# Substitutions in a minibinder against UDP-2,3-diacylglucosamine hydrolase

The target is UDP-2,3-diacylglucosamine hydrolase from *Aromatoleum aromaticum*.

Target sequence: MSALFISDLHLCEQRPVTLRAFFAFLQGPARSVQALYILGDLFEYWAGDDDATPLDNAVSDALAALAETGTSLFFLPGNRDFLLGESFARRARLRILPDPTLIDFDNEGVLLSHGDILCTDDEHYQSFRRLVRDPAWQLAFLERPLAQRKQVIEGLRFQSETAKQEKASDIMDVNAFAVETLLREHGYPTLIHGHTHRPAHHVHVVDGRSCERWVLADWHDDAPYLRWDGAGPPVALRFGAKLGT

Starting binder sequence: SIIEEIRKEAREKLAKARDRLSKLPPKLRNKASIKEVLKFVEKYAKKLEKTKDVEKVKKIRVAFMFHYNPLSPFL

Backbone model:
């Protein structure tokens, strides 16, 4: 069994180099595995599945084309695209997963998360997250006209970016206790997540158990990904760098 | 003054939020997620009344709006 794990692509019209890297990735490495897991923030911005932009259509078409080659597609919401829903998922031929999701990967428990739930030192973000991840909130929000939804989201992005300029960098990272709690609660799995834009491999000792945590890189001009073939450790790789690889 | 304009804006928005949220069906009105966000809105409105430095007031307004704006589906 083989899988690739990506996150934090933040696709938008203003960054066409990232979009090219994504399409090249879908036509290359993503076809060599059984499953692709997208751990949130595929899009920089998502106001609802009824926002039919050329970018959104191109991405859903490319994902559906990948699925036709036999790669299974999975997505869990990030802090930028938590409103991505079943209509887009159907068009892209992907399955939406809860955050977190525990998968069985060659008899090893692998816990998947966007990672934002672990940033518990950021109390402002956590209260926002709890509200907007509530299905009742999402139903009420999506009933609003698209233009109104876009205004709200644009305002939230401005306010969030302004607040980040004032925050200490350690508040923006995962909380150690939150990580240990999540690992304990899910049976001491390997954890893969994104969000923090701090790619690394960590080892945590939780209740005498050694647990690995892999943090995914954010995308810019190439395609960083984690590859796991089940038989050995995961490998962090990059596709489409300036060196042509 | 710009400080008093920001304070007035926050008072009006908080009053609207309290009024509209109190009129929601009990299942929605009692949600912890809504109550928590309203508490942050109240906290920052109170901070705006106490803060006299213009640049700090502008920053507190940003935090206030961050918590207020997500309530909009219910307002």
């Amino acid at each position: 069994m083989s899988a690739l794990f990506i996150s934090d692509l933040h696709l938008c019209e203003q960054r066409p180099v990232t979009l090219r890297a994504f399409f090249a990735f879908l036509q290359g490495p993503a076809r060599s595995v059984q499953a692709l897991y997208i751990l949130g923030d595929l899009f920089e911005y998502w106001a609802g599945d009824d926002d039919a932009t050329p970018l959104d259509n191109a991405v859903s078409d490319a994902l559906a084309a990948l699925a036709e080659t036999g790669t299974s597609l999975f997505f869990l919401p990030g802090n930028r695209d938590f409103l991505l829903g079943e209509s887009f998922a159907r068009r892209a031929r992907l399955r939406i997963l809860p955050d977190p999701t525990l998968i069985d990967f060659d008899n090893e428990g692998v816990l998947l998360s966007h990672g934002d739930i672990l940033c518990t030192d950021d109390e402002h973000y956590q209260s926002f997250r709890r509200l907007v991840r509530d299905p009742a909130w999402q139903l009420a929000f999506l009933e609003r006209p698209l233009a109104q939804r876009k205004q709200v989201i644009e305002g939230l992005r401005f306010q969030s970016e302004t607040a980040k300029q004032e925050k200490a960098s350690d508040i923006m990272d995962v909380n150690a206790f939150a990580v240990e709690t999540l690992l304990r609660e899910h049976g001491y799995p390997t954890l893969i997540h994104g969000h923090t834009h701090r790619p690394a491999h960590h080892v945590h000792v939780v209740d005498g158990r050694s647990c690995e945590r892999w943090v995914l890189a954010d995308w810019h001009d190439d395609a960083p990904y984690l590859r796991w073939d089940g038989a050995g450790p995961p490998v962090a790789l990059r596709f489409g760098a300036k060196l042509g690889t | 003054s710009i400080i008093e304009e920001i304070r007035k804006e926050a008072r009006e928005k908080l009053a609207k939020a309290r009024d509209r949220l109190s009129k929601l069906p009990p299942k929605l009105r009692n949600k912890a997620s809504i109550k928590e966000v309203l508490k942050f809105v109240e906290k920052y409105a109170k901070k705006l009344e106490k803060t006299k430095d213009v640049e700090k007031v502008k920053k507190i307004r940003v935090a206030f709006m961050f918590h207020y704006n997500p309530l909009s589906p219910f307002l």

Every structure and outcome here comes from computer prediction, and none has been measured in the laboratory.

## Round 1: proline 70 to alanine, phenylalanine 74 to tyrosine

Q: Would these substitutions in the binder's fourth helix strengthen its grip?

A: Yes, predicted binding strengthens greatly, and both are kept. Ala70 gives up proline's contact with target Leu156 but still meets Phe128. Tyr74 preserves the packing against target Trp137 and adds a hydrogen bond to its backbone. Alanine's ease in a helix and tyrosine's hydroxyl may both help.

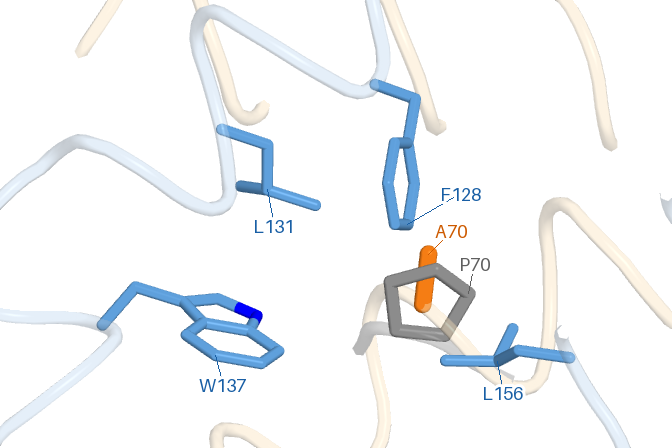
Proline 70 to alanine, with the old side chain gray, the new one orange, and target Phe128, Trp137 and Leu156 blue. Here and below, any dashes link polar atoms that lie close in one sampled model; the description keeps to bonds found in a majority of the models.

## Round 2: lysine 39 to glycine, alanine 63 to leucine

Q: With this pair, would the binder hold on more firmly?

A: No, about as firmly in the prediction, so neither stays. Position 39, in the third helix, makes no lasting target contact either way, and Leu63, in the fourth, only grazes target Ala163.

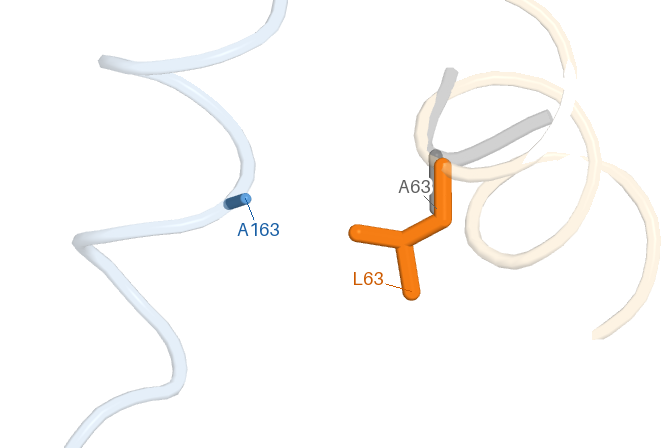
Alanine 63 to leucine beside target Ala163.

## Round 3: glutamate 36 to tryptophan, phenylalanine 66 to histidine

Q: Can this variant out-bind the best design so far?

A: No, it is predicted to fall far short. Binder Glu36 normally forms a salt bridge with target Arg130, while Phe66 lies against target Phe128, Leu156 and Gln159. Neither replacement can be placed reliably, so blaming lost charge pairing or hydrophobic packing is tentative.

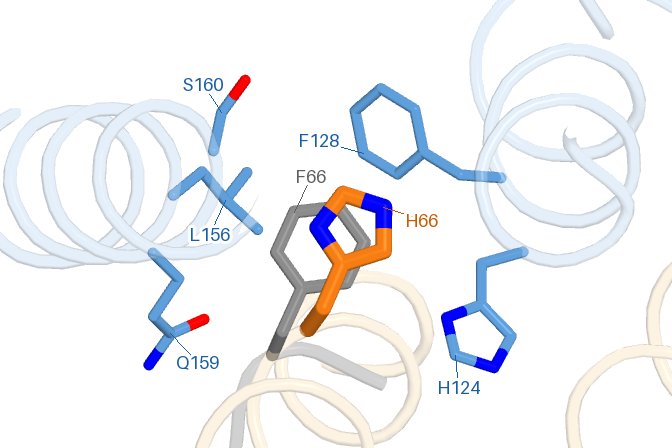
Phenylalanine 66 to histidine among target Phe128, Leu156 and Gln159.

## Round 4: lysine 39 to glycine, methionine 65 to leucine

Q: If we swap these in, does the binder hold on any differently?

A: Not really; the computed hold is about the same, and both are dropped. Position 39 remains unengaged, and Leu65 merely brushes target Gln159, as methionine does.

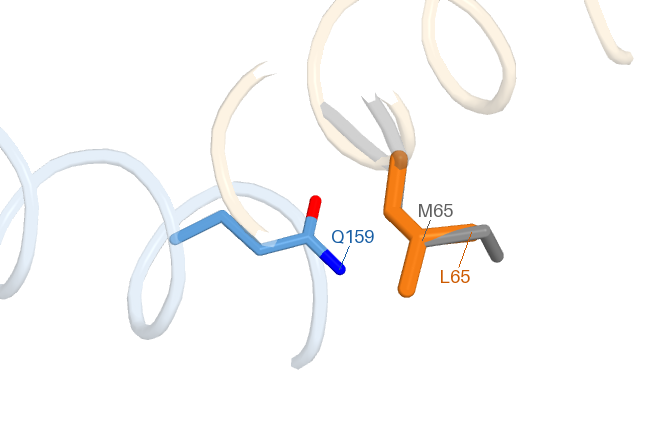
Methionine 65 to leucine near target Gln159.

## Round 5: isoleucine 2 to leucine, valine 62 to leucine

Q: Is this variant better, worse or the same at binding?

A: About the same, by prediction, so it is set aside. Position 2, in the first helix, lies outside the interface. Leu62 keeps valine's contact with target Thr162 and exchanges Gln159 for Phe158, apparently an even trade.

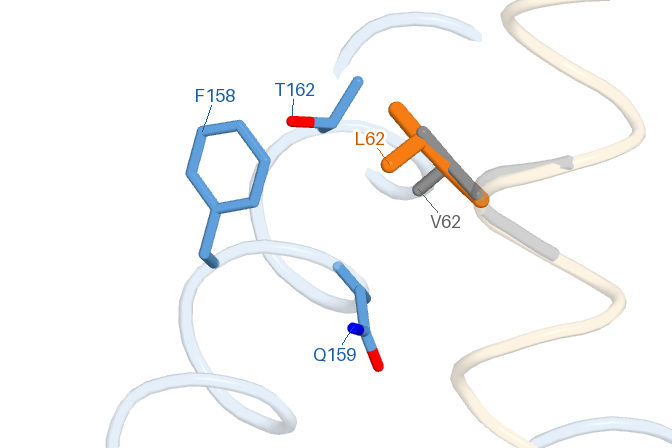
Valine 62 to leucine beside target Phe158, Gln159 and Thr162.

## Round 6: lysine 59 to asparagine, alanine 70 to tryptophan

Q: Does this variant bind more tightly or more loosely?

A: Far more loosely, as modelled. Asn59 loses lysine's salt bridge to target Glu166. Trp70 reaches well beyond alanine, to target residues including Phe82, Val132 and Val152, but binder Lys31 and Ser33 lose packing elsewhere. The bulky ring may disturb the fit, though the missing charge could also matter.

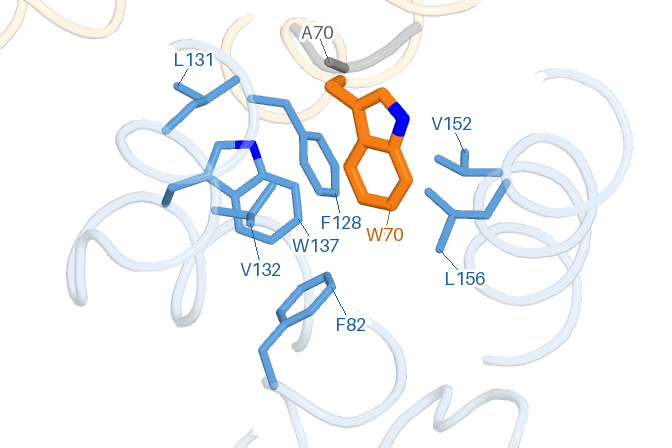
Alanine 70 to tryptophan among target Phe82, Phe128, Val132 and Val152.

## Round 7: lysine 31 to aspartate, histidine 67 to glutamine

Q: Would these changes strengthen the binder's grip?

A: Yes, predicted binding strengthens, and both carry forward. Where His67 simply rests against target His124, the Gln67 amide hydrogen-bonds to that residue's side chain and backbone, and to target Ser127. This probably outweighs the change in the binder's loop, where Asp31 replaces a salt bridge to target Asp134 with neighboring negative charges.

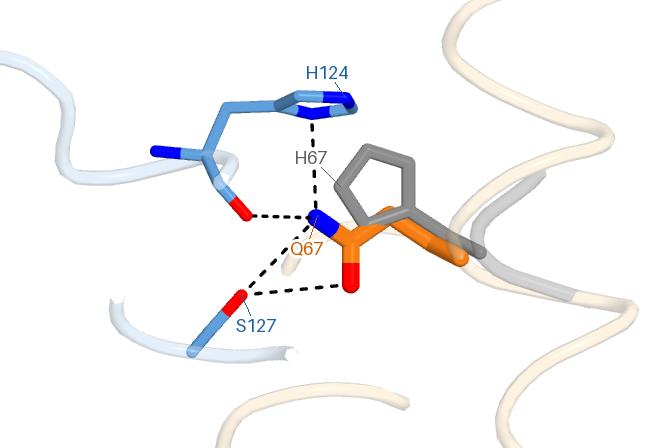
Histidine 67 to glutamine beside target His124 and Ser127.

## Round 8: isoleucine 3 to threonine, valine 62 to asparagine

Q: Given these substitutions, would the binder hold more firmly?

A: No, the expected hold is much as before, and neither is adopted. Position 3 has no stable target contact. Asn62 retains valine's packing with target Gln159 and Thr162 and adds a hydrogen bond to the Gln159 backbone, perhaps offset by the cost of shedding water.

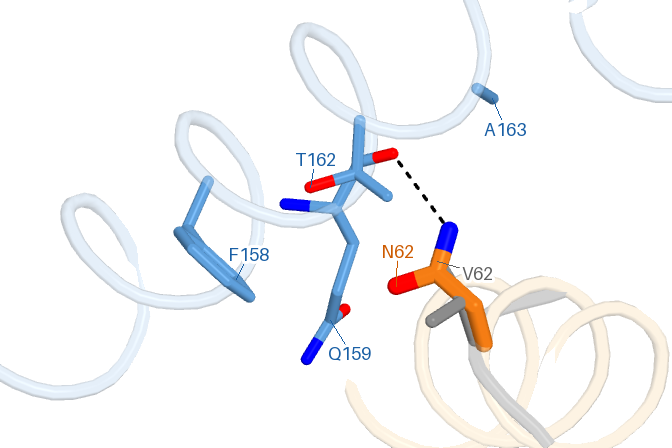
Valine 62 to asparagine near target Gln159 and Thr162.

## Round 9: serine 33 to threonine, glutamine 67 to histidine

Q: Can this pair beat the best design so far?

A: No, its computed binding falls far short. Thr33 adds target Arg130 to serine's contact with Leu131. His67 still hydrogen-bonds to the side chain of target His124, but the bonds to its backbone and to Ser127 disappear, again suggesting that glutamine's network matters.

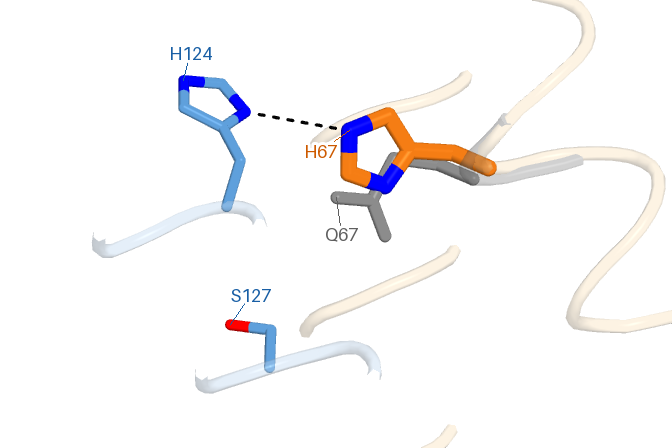
Glutamine 67 to histidine beside target His124 and Ser127.

## Round 10: methionine 65 to isoleucine, alanine 70 to isoleucine

Q: If both isoleucines go in, does the hold change?

A: Yes, the binder loses hold in the prediction. Position 65 skims target Gln151 instead of Gln159, and Ile70 keeps alanine's contacts. However, the binder shifts, breaking its Glu36 salt bridge to target Arg130, possibly to accommodate a branched side chain.

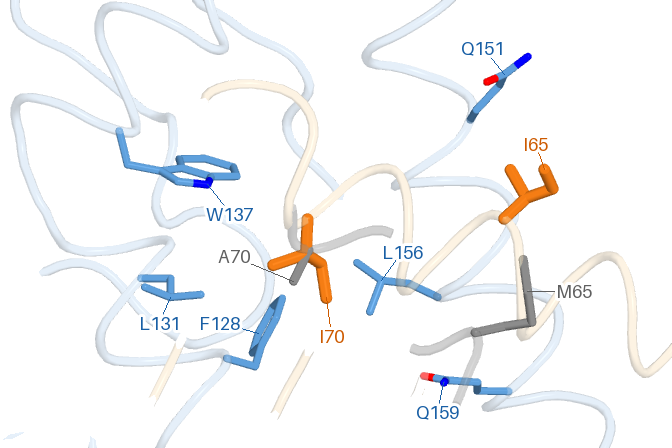
Alanine 70 to isoleucine and methionine 65 to isoleucine, with target Phe128, Trp137, Gln151 and Gln159.

## Round 11: methionine 65 to leucine, asparagine 69 to tryptophan

Q: Is this variant better than, worse than or level with the best design so far?

A: Far worse in predicted binding. Leu65 again only brushes target Gln159, making Trp69 the likelier cause. It loses asparagine's hydrogen bond to Gln159 and scarcely reaches target Val152 and Leu156. Binder Tyr44 also parts from target His124.

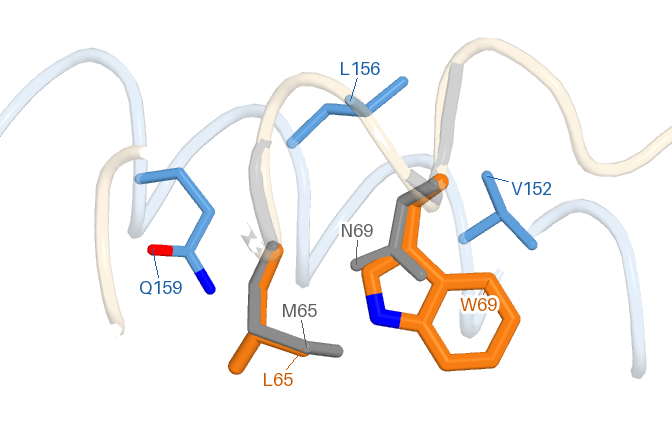
Asparagine 69 to tryptophan and methionine 65 to leucine, with target Val152, Leu156 and Gln159.

## Round 12: glutamine 67 to phenylalanine, asparagine 69 to arginine

Q: Would you expect tighter or looser binding here?

A: Much looser, the prediction says. Arg69 preserves asparagine's contacts with target Leu156 and Gln159. Phe67 still leans on target His124 but cannot supply glutamine's hydrogen bonds, a plausible source of the loss.

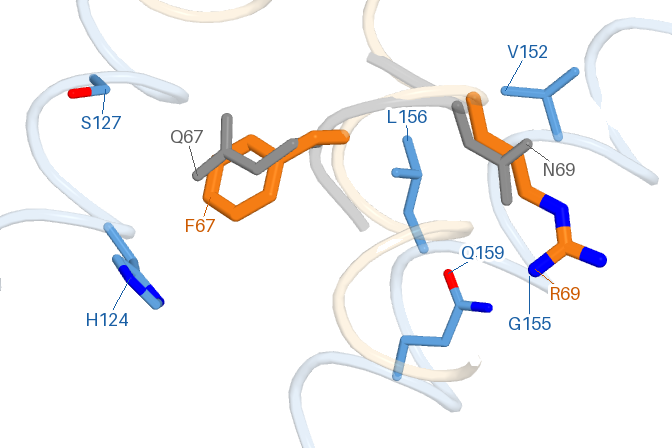
Asparagine 69 to arginine and glutamine 67 to phenylalanine, with target His124, Ser127, Leu156 and Gln159.

## Round 13: lysine 59 to asparagine, alanine 70 to leucine

Q: Would this combination strengthen the grip?

A: No, the modelled grip weakens sharply. Position 59 leaves target Glu166 for Phe158. Leu70 adds packing against target Trp137, yet the binder moves and its Glu36 loses the salt bridge to target Arg130. Either substitution could be responsible.

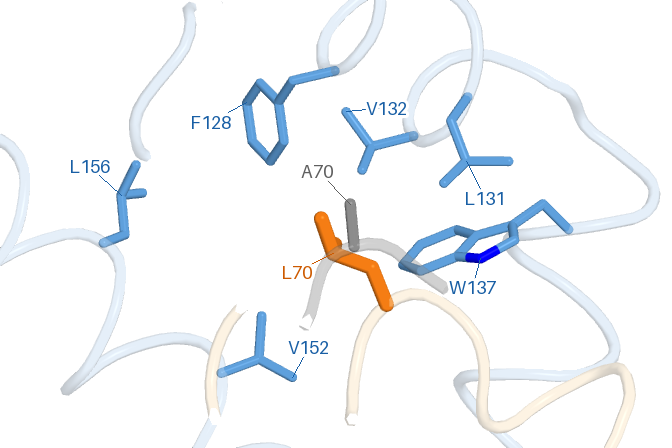
Alanine 70 to leucine among target Phe128, Trp137 and Leu156.

## Round 14: glutamate 36 to lysine, alanine 70 to valine

Q: Carrying these two, would the binder hold on more firmly?

A: No, far less firmly by computation. Reversing the charge at 36 switches its target partner from Arg130 to Glu123, while Val70 gains no contacts over alanine. The binder shifts, and its Val37 comes away from target Ser127 and Leu131. Charge, bulk or both may displace it.

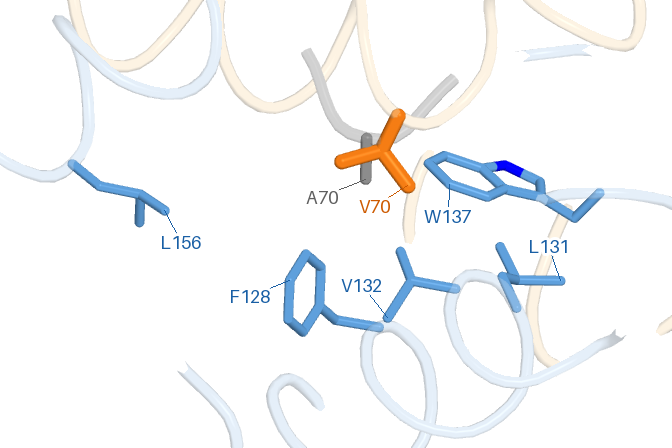
Alanine 70 to valine near target Phe128, Leu131 and Trp137.

## Round 15: aspartate 31 to lysine, alanine 63 to leucine

Q: Can this variant out-bind the best design so far?

A: Yes, it is predicted to, and both substitutions are kept. Lys31 restores the salt bridge to target Asp134, and Leu63 settles against target His124, which alanine hardly reaches. Both plausibly contribute. In round 2, with different neighbors, Leu63 lacks this contact.

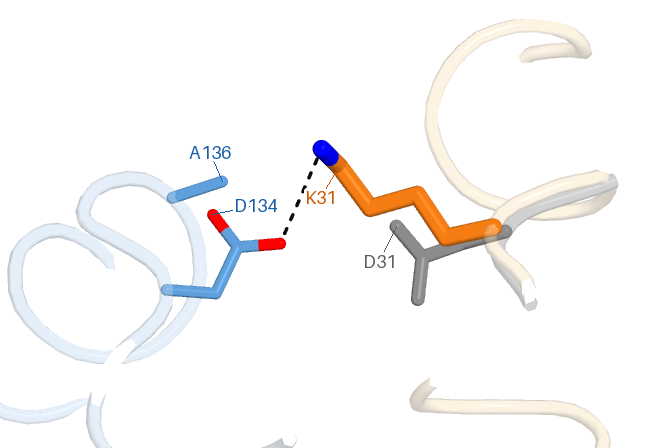
Aspartate 31 to lysine beside target Asp134 and Ala136.

## Round 16: phenylalanine 40 to leucine, serine 72 to alanine

Q: If we make these swaps, does the binder hold on differently?

A: Yes, its predicted hold weakens. Ala72 turns serine's glancing contacts into packing with target Val152 and a backbone hydrogen bond to Arg144. But Leu40 loses most of phenylalanine's coverage of target Glu123, His124 and Ser127, and binder Gln67 loses its bond to Ser127, probably the greater cost.

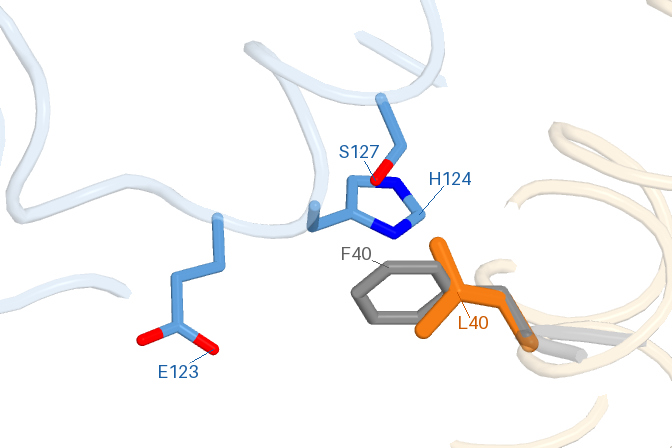
Phenylalanine 40 to leucine beside target Glu123, His124 and Ser127.

## What this target wants from a binder

The best design comes from round 15 and is predicted to bind far better than the start. It carries alanine 63 to leucine, histidine 67 to glutamine, proline 70 to alanine and phenylalanine 74 to tyrosine.

Final sequence: SIIEEIRKEAREKLAKARDRLSKLPPKLRNKASIKEVLKFVEKYAKKLEKTKDVEKVKKIRVLFMFQYNALSPYL

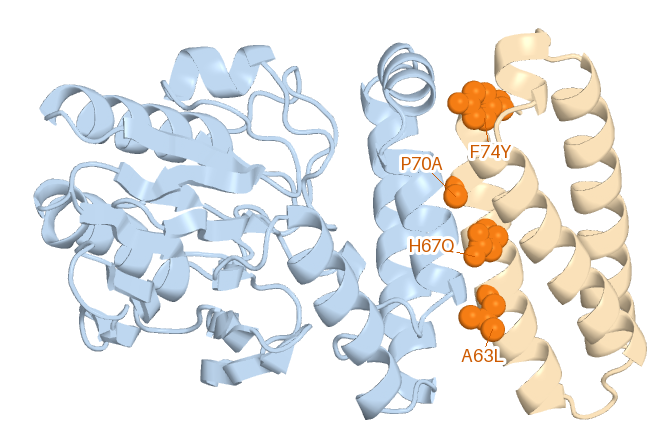
The final complex, with the target pale blue, the binder pale orange and side chains that differ from the start as orange spheres.

The predictions favor surrounding target His124 with hydrophobic packing from binder Phe40, Leu63 and Phe66, and hydrogen bonds from Tyr44 and Gln67. Around target Phe128 and Trp137, they favor the binder's aromatic Phe66, small Ala70 and hydrogen-bonding Tyr74, alongside Pro73. They also favor complementary charges: binder Lys31, Glu36 and Lys59 opposite target Asp134, Arg130 and Glu166, respectively. Binder position 62 tolerates valine, leucine or asparagine.

Because substitutions come in pairs, individual preferences remain inferences. Still, the predictions argue against side chains larger than alanine at 70, rings at 67, tryptophan at 69, replacing the phenylalanines at 40 and 66, and giving up the charges at 36 and 59.